User: Which surface of this bacterial HMA domain-containing protein does the antibody Fv cover?
Target: MKKAVFKILDMHCTACAMNIDFELEDIEGVKQVKTNYAKAQTEVEYNPNLINEEKIIDAIKKAGYTSTPLKSN
Starting Fv: VH: QVQLVQSGAEVKKPGASVKVSCKASGYTLTDYYINWVRQAPGQGLEWMGWILQKYGAADYAQKVQGRVTMTADTSTSTAYMDLRSLRSDDTAVYYCARSYYGLDVSVFDVWGQGTTVTVSS VL: DIVMTQTPLSLSVTPGQPASISCKSSQSFDEFFDDKDLYWYLQKPGQPPQLLIYEASNRFSGVPDRFSGSGSGTDFTLKISRVEAEDVGIYYCMQSLVLPYTFGQGTKVEIK

In silico complex, binder last:
Amino acid sequence: MKKAVFKILDMHCTACAMNIDFELEDIEGVKQVKTNYAKAQTEVEYNPNLINEEKIIDAIKKAGYTSTPLKSN
Amino acid sequence: QVQLVQSGAEVKKPGASVKVSCKASGYTLTDYYINWVRQAPGQGLEWMGWILQKYGAADYAQKVQGRVTMTADTSTSTAYMDLRSLRSDDTAVYYCARSYYGLDVSVFDVWGQGTTVTVSS
Amino acid sequence: DIVMTQTPLSLSVTPGQPASISCKSSQSFDEFFDDKDLYWYLQKPGQPPQLLIYEASNRFSGVPDRFSGSGSGTDFTLKISRVEAEDVGIYYCMQSLVLPYTFGQGTKVEIK
């Protein structure tokens, strides 16, 4: 499992965090997701054999938000 | 050798704009954030924002939001910070510094030499 | 914003004696990773800042082993086991846990 953090560039509401989490939770290879509204950051634990950082960014975009990778391991 | 080289000192009047350049060499500019950090005379360090060209992303500190634009030109390996509507309290040394988000997270491991911007009437 | 508070703000040290600088954050570094998002920089007179310690405790390339960093939670420390004349300058801690990145106020280290 791999861990990454994404900065959400256009986080404007508390419901935004739930929408991002909802979109990511259903994706094959995503084990856990937690979006922190105050930090405007999404923490993701995922299987790198099934999904990657670019696809996670695309999924966040599908939820309506622009993001950039901030940290990974 | 990894290096960030900045443009020369600027003297401006209040209400003007300044554009500071930061030329990267020895690495691929688009793979790293370029951060801008300023230091007013006799004061500490203040982060102003960053750009990551690979994702077309920029984010700015709230204090300068609306007055600053950070860009990069990959063909010249040069990042730019454009600060508008200058005030006397924008007088500072402006640094560019890189950071990387990967496995060996290093924040501001390389700094430019600094660009002095003086705003006086 | 996370506030980083350094103590002391000024230090006058006899050469060869130890020095210790404290950095406290207004938020705990609740780490999703094992690594800590805490950095130490030295700004020598007339120079840009330079990285000394990354991820709370790791010396950056070329940094002498008399420098060490430690800490967790909200409390971090930079130690210099024997201060030398070349160590004069202003030391800053910085957090990269959340944007905006924020620095401590700085600690000026002088030789007496």

Expert: The modelled site spans the target's strands, nearby helices and C-terminal tail. All structures and binding effects here are predictions, not experimental findings. Binder residues are marked HC (heavy chain) or LC (light chain), and unmarked ones are the target's; numbering is sequential along each chain. The reference is the best design so far, initially the starting Fv, whose placement is too uncertain to assign contacts.

User: Does HC Y55W/Y101H with LC F33L favour binding or disfavour it?

Expert: It disfavours predicted binding. Neither design settles into a reliable pose, so contacts cannot explain why.

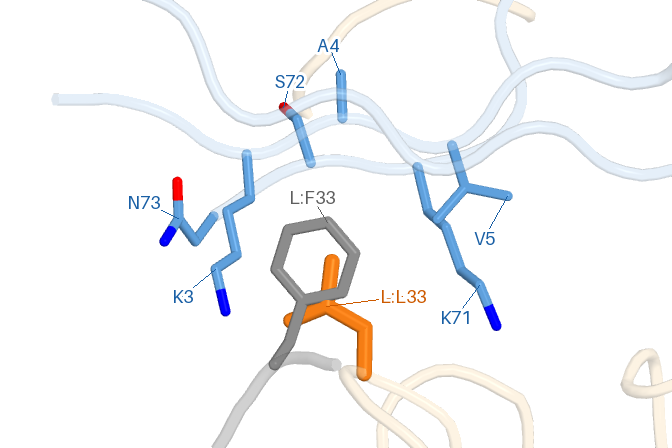
LC F33L near target K3, V5 and K71, with the old side chain gray, the new orange and target residues blue. Only one of the repeated predictions is pictured each time, with dashes for its possible hydrogen bonds; a bond that most other predictions lack is treated as absent in the text.

User: Would you keep or drop HC Y33H/Q53L with LC L99S?

Expert: Drop it; modelled binding suffers, and the placement stays unresolved.

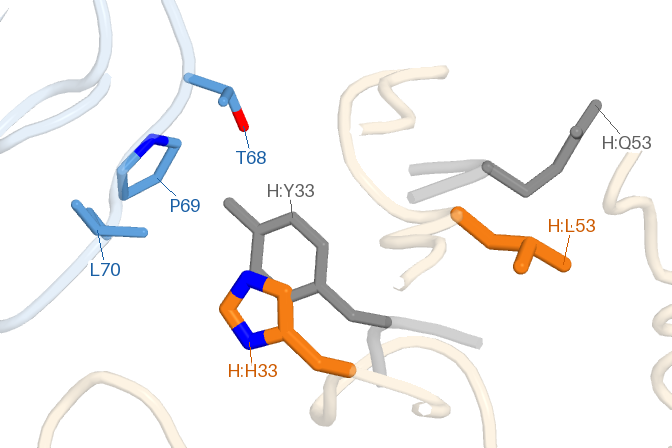
HC Y33H/Q53L near target T68, P69 and L70.

User: Is LC F33N/L97Q stronger or weaker than the reference?

Expert: Weaker, by prediction. Two hydrophobic side chains turn polar, but no dependable structure links that to the loss.

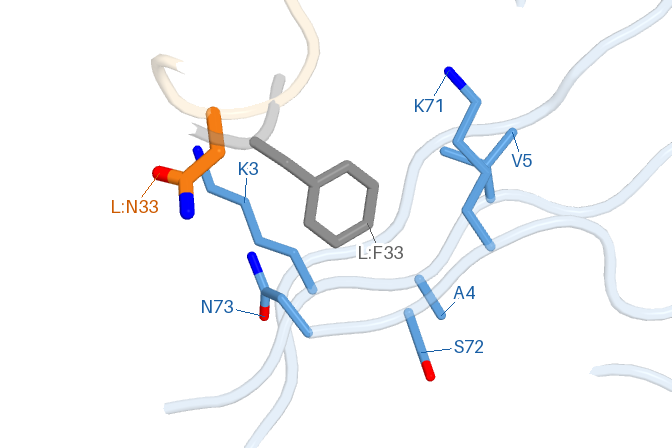
LC F33N near target K3, V5 and K71.

User: Is HC G102L with LC F32W/F33Q likely to hurt the interaction?

Expert: Yes, it is expected to. Again, the pose is too uncertain to suggest a cause.

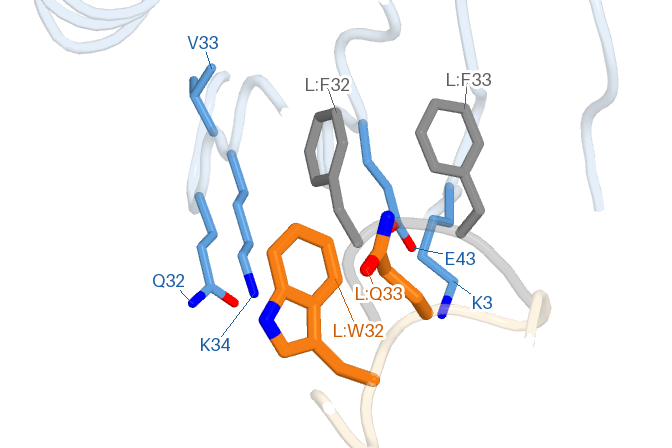
LC F32W/F33Q near target K3, K34 and E43, with the old binder overlaid on the new pose.

User: Is HC Y33F with LC S96D enhancing, neutral or detrimental?

Expert: Greatly enhancing for predicted affinity, and it becomes the reference. A defined pose appears, with HC F33 against L70 and LC D96 forming a salt bridge with K71. Removing a hydroxyl plausibly suits the hydrophobic leucine, while the carboxylate complements the lysine. Either mutation, or both, could be responsible.

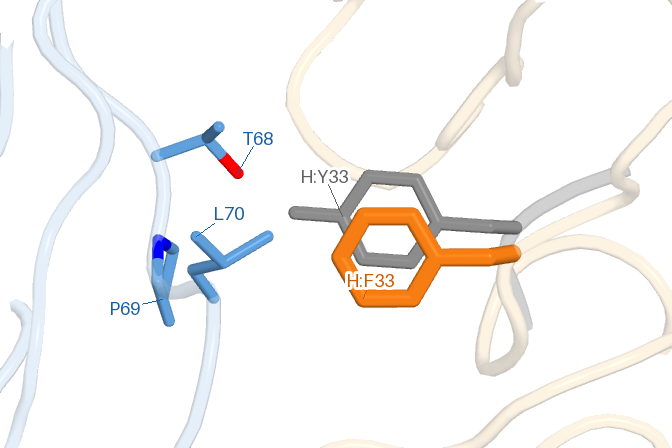
HC Y33F near target T68, P69 and L70.

User: How does HC Y55H/V105T with LC F32V look for binding?

Expert: In the reference, HC Y55 rests on I57, T68 and P69, and HC V105 grazes S72. LC F32 contacts K3, V5, E43 and V44, with a backbone hydrogen bond to K3. The prediction is very poor: binding deteriorates sharply and the pose becomes uncertain. Shrinking two well-packed aromatics may be the cause.

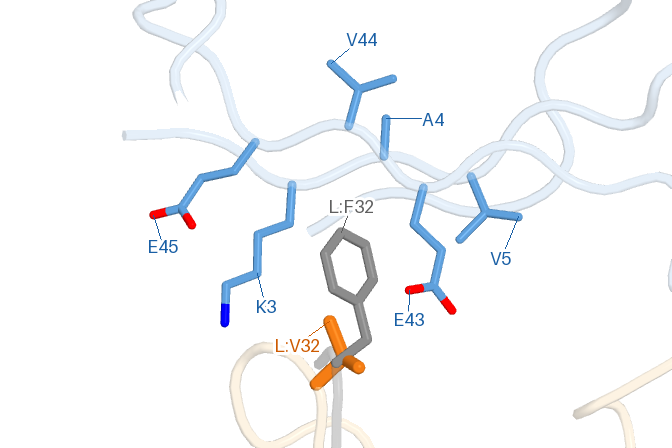
LC F32V overlaid on the earlier pose, near target K3, V5 and E43.

User: Does HC F33Y/L103W with LC L99V favour binding or disfavour it?

Expert: HC F33 sits against L70, HC L103 against N73 and LC L99 against K7. The change strongly disfavours computed binding and leaves no trustworthy pose. The restored hydroxyl, bulky tryptophan or shorter valine could each disturb the fit.

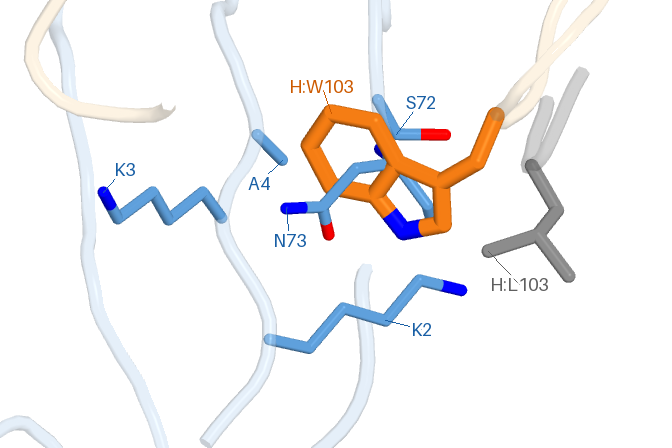
HC L103W overlaid on the earlier pose, near target K3, S72 and N73.

User: Would you keep or drop LC D30Y/Y101F?

Expert: LC D30 lies near the similarly charged E43, and LC Y101 brushes L70. Drop it; predicted binding suffers badly, with no clear placement. Removing a repulsion might seem helpful, so the old contacts do not explain this.

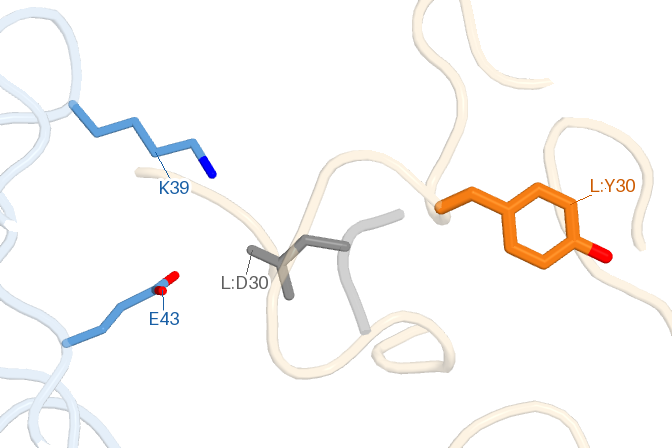
LC D30Y overlaid on the earlier pose, near target K39 and E43.

User: Is HC K54F/Y55N with LC D34E stronger or weaker than the reference?

Expert: HC K54 just reaches E54, HC Y55 covers I57, T68 and P69, and LC D34 has no consistent partner. The design is predicted to be far weaker, and its pose is unresolved. Losing the tyrosine ring is again a suspect, though the mutation is not isolated.

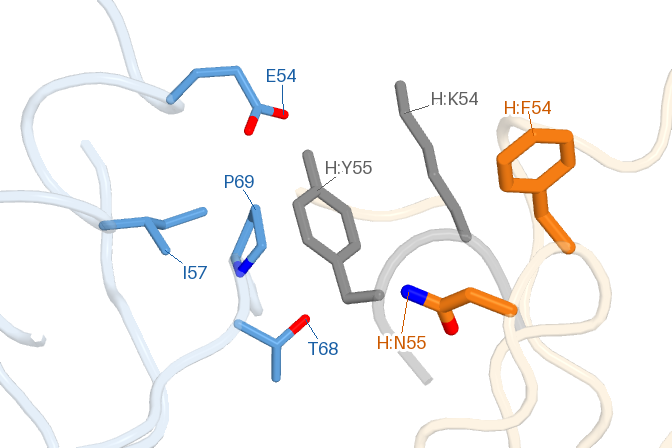
HC K54F/Y55N overlaid on the earlier pose, near target E54, I57 and P69.

User: Is HC A57G with LC F33L/D37Y likely to hurt?

Expert: HC A57 contacts T68, LC F33 lies across K3 to V5 and K71 to N73, and LC D37 pairs with K71. Yes, the model says it hurts. The glycine only skims L9, and the leucine loses A4. LC Y37 leans on K71, and LC Y39 gains a hydrogen bond to it, probably a poor trade for the salt bridge.

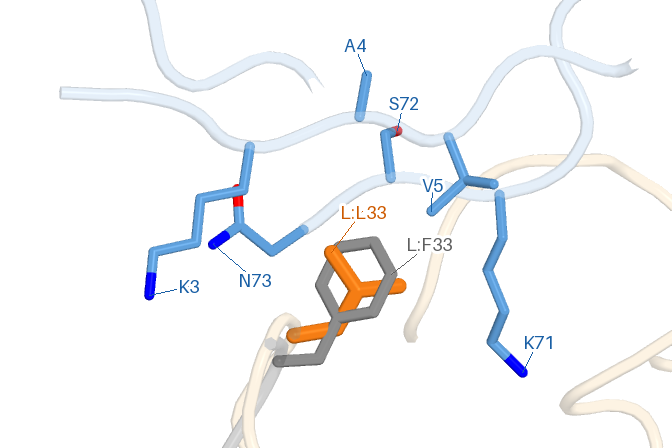
LC F33L near target A4, V5 and K71.

User: How would you classify LC D30N/F33D: enhancing, neutral or detrimental?

Expert: LC D30 neighbours E43, while LC F33 spans the target's first strand and tail. The computed effect is severely detrimental, with no reliable pose. Replacing a broadly packed ring with a small charged group likely outweighs any relief near E43.

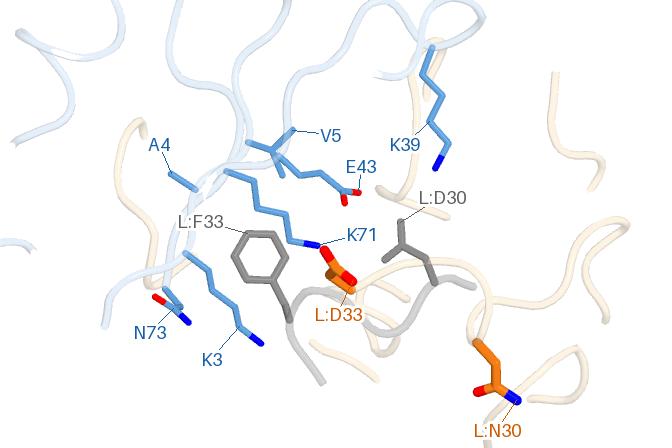
LC D30N/F33D overlaid on the earlier pose, near target V5, E43 and K71.

User: How does LC D30F/F32L/L97V look?

Expert: LC D30 is near E43, LC F32 nestles against K3, V5, E43 and V44, and LC L97 grazes Q41. It looks poor; modelled binding deteriorates. LC F30 meets V5 and E43, LC L32 shifts toward Q32, V33 and K34, and LC V97 makes a backbone hydrogen bond to Q41. LC E31 also gains contacts, but LC F33 loses A4, V5 and K71, suggesting a costly rearrangement of the loop.

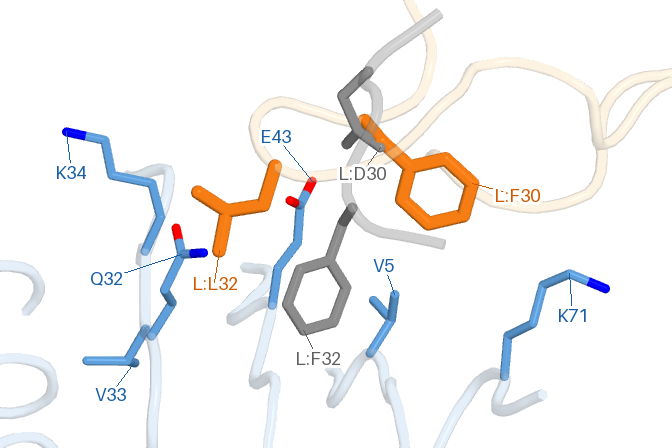
LC D30F/F32L near target V5, K34 and E43, with the old binder overlaid on the new pose.

User: Does HC G102N with LC L97D favour binding or disfavour it?

Expert: HC G102 has a backbone hydrogen bond to S72, and LC L97 lightly touches Q41. The pair favours predicted binding and joins the reference. LC D97 forms a salt bridge with K39. HC N102 only brushes S72, but HC L103 now packs there and bonds backbone to backbone. Both the charge pairing and the hold on the tail may contribute.

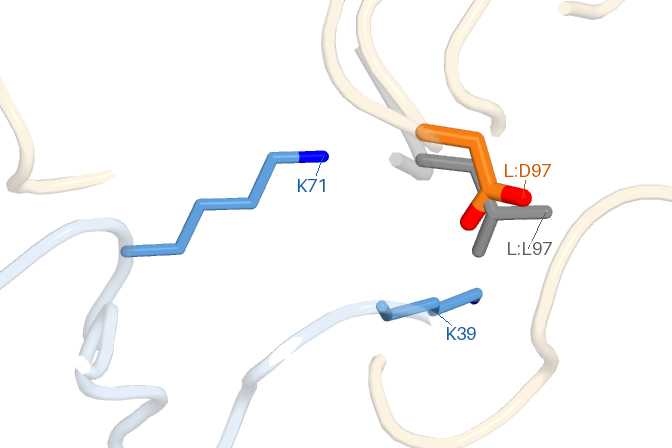
LC L97D with target K39 and K71.

User: Would you keep or drop HC N102S/V107G with LC F33L?

Expert: HC N102 skims S72, HC V107 has no lasting contact, and LC F33 spans the first strand and tail. Keep it as the reference; computed binding improves. HC W50 gains packing with L70, HC A57 with L9 and HC L103 with N73. LC L33 gives up A4 and N73, and LC D96 loses a backbone hydrogen bond to K71. The smaller HC residues add no contacts themselves but may let neighbouring loops settle. LC F33L also occurs in two losing designs, so it may merely be tolerated.

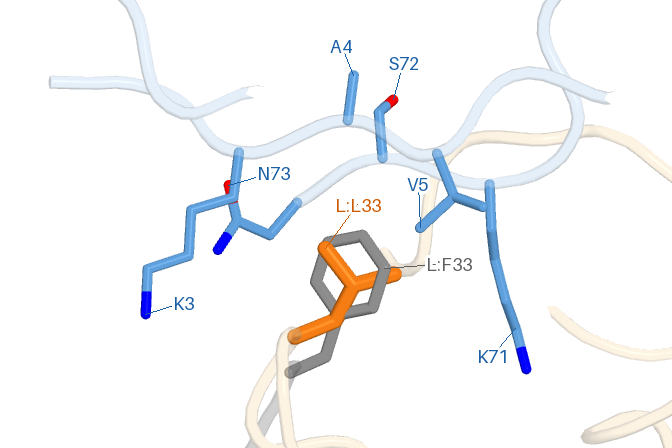
LC F33L near target K3, V5 and S72.

User: Is HC G56D/A57G/A58I stronger or weaker than the reference?

Expert: HC G56 has no regular partner, HC A57 rests on L9 and T68, and HC A58 grazes L9. It is predicted to be stronger and becomes the reference. All three new residues touch L9 only lightly. Elsewhere, LC E55 gains a salt bridge with K71, while HC Y101 loses a hydrogen bond to E53, so the benefit may be indirect.

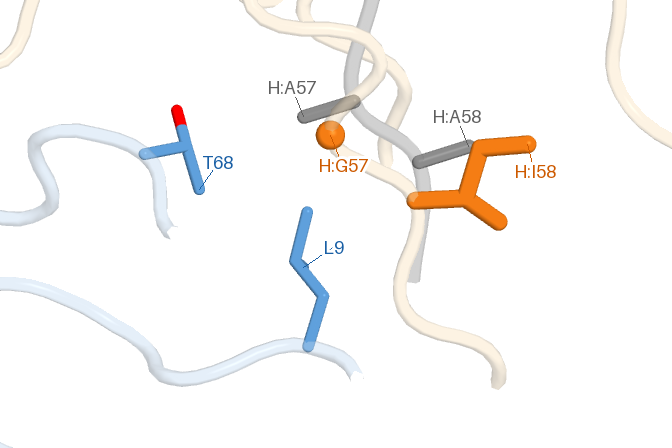
HC A57G/A58I near target L9 and T68.

User: Is HC S102H with LC D30Q/L33D likely to hurt?

Expert: HC S102 brushes S72, LC D30 now pairs with K39, and LC L33 contacts K3, V5, K71 and S72. Yes, expected binding falls. HC H102 hydrogen-bonds to the N73 backbone and LC Q30 to K39, but LC D33 merely grazes N73. The salt bridges from HC K54 to E54 and LC E55 to K71 disappear, as does the LC F32 contact with V44. Lost packing and charge pairing probably outweigh the new bonds.

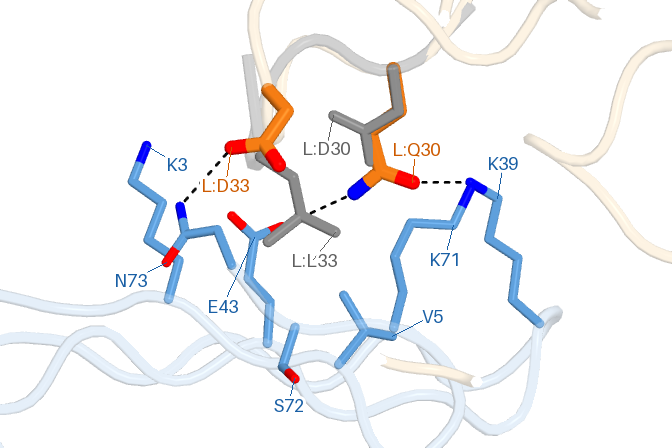
LC D30Q/L33D with target V5, K39 and N73.

User: Which design is best overall, and what does this target want?

Expert: The best carries HC Y33F/G56D/A57G/A58I/G102S/V107G and LC F33L/S96D/L97D, and is predicted to bind far better than the start.
Its sequence: VH: QVQLVQSGAEVKKPGASVKVSCKASGYTLTDYFINWVRQAPGQGLEWMGWILQKYDGIDYAQKVQGRVTMTADTSTSTAYMDLRSLRSDDTAVYYCARSYYSLDVSGFDVWGQGTTVTVSS VL: DIVMTQTPLSLSVTPGQPASISCKSSQSFDEFLDDKDLYWYLQKPGQPPQLLIYEASNRFSGVPDRFSGSGSGTDFTLKISRVEAEDVGIYYCMQDDVLPYTFGQGTKVEIK

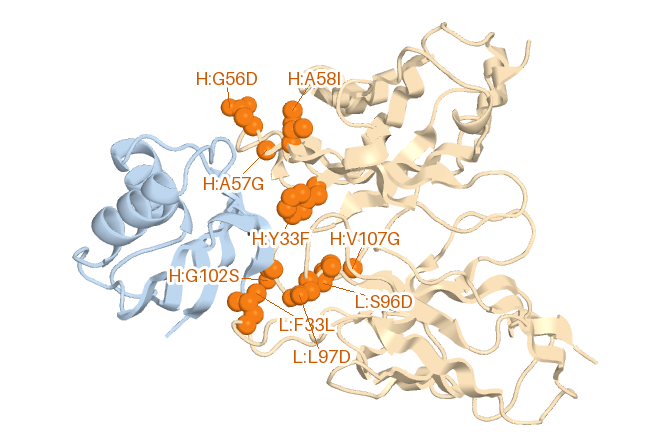
The final complex, with the target pale blue, the binder pale orange and side chains that differ from the start as orange spheres.

The predictions favour acidic side chains facing the target's lysines: LC D35, D37, E55 and D96 around target K71, LC D30 at K39, and HC D59 at K7. HC K54 supplies the opposite charge for E54.

They also favour aromatic or hydrophobic cover for L70, from HC F33, HC W50, HC Y101 and LC L99. HC Y55 lays a ring over I57, T68 and P69, while LC F32 and a leucine or phenylalanine at LC 33 cover K3 and V5. HC Y101 and HC L103 hold S72 through backbone hydrogen bonds.

They argue against shrinking HC Y55 or LC F32, making LC 33 polar, or replacing the acids at LC 30 and LC 37. Every design combines mutations, so these preferences for single positions remain inferences.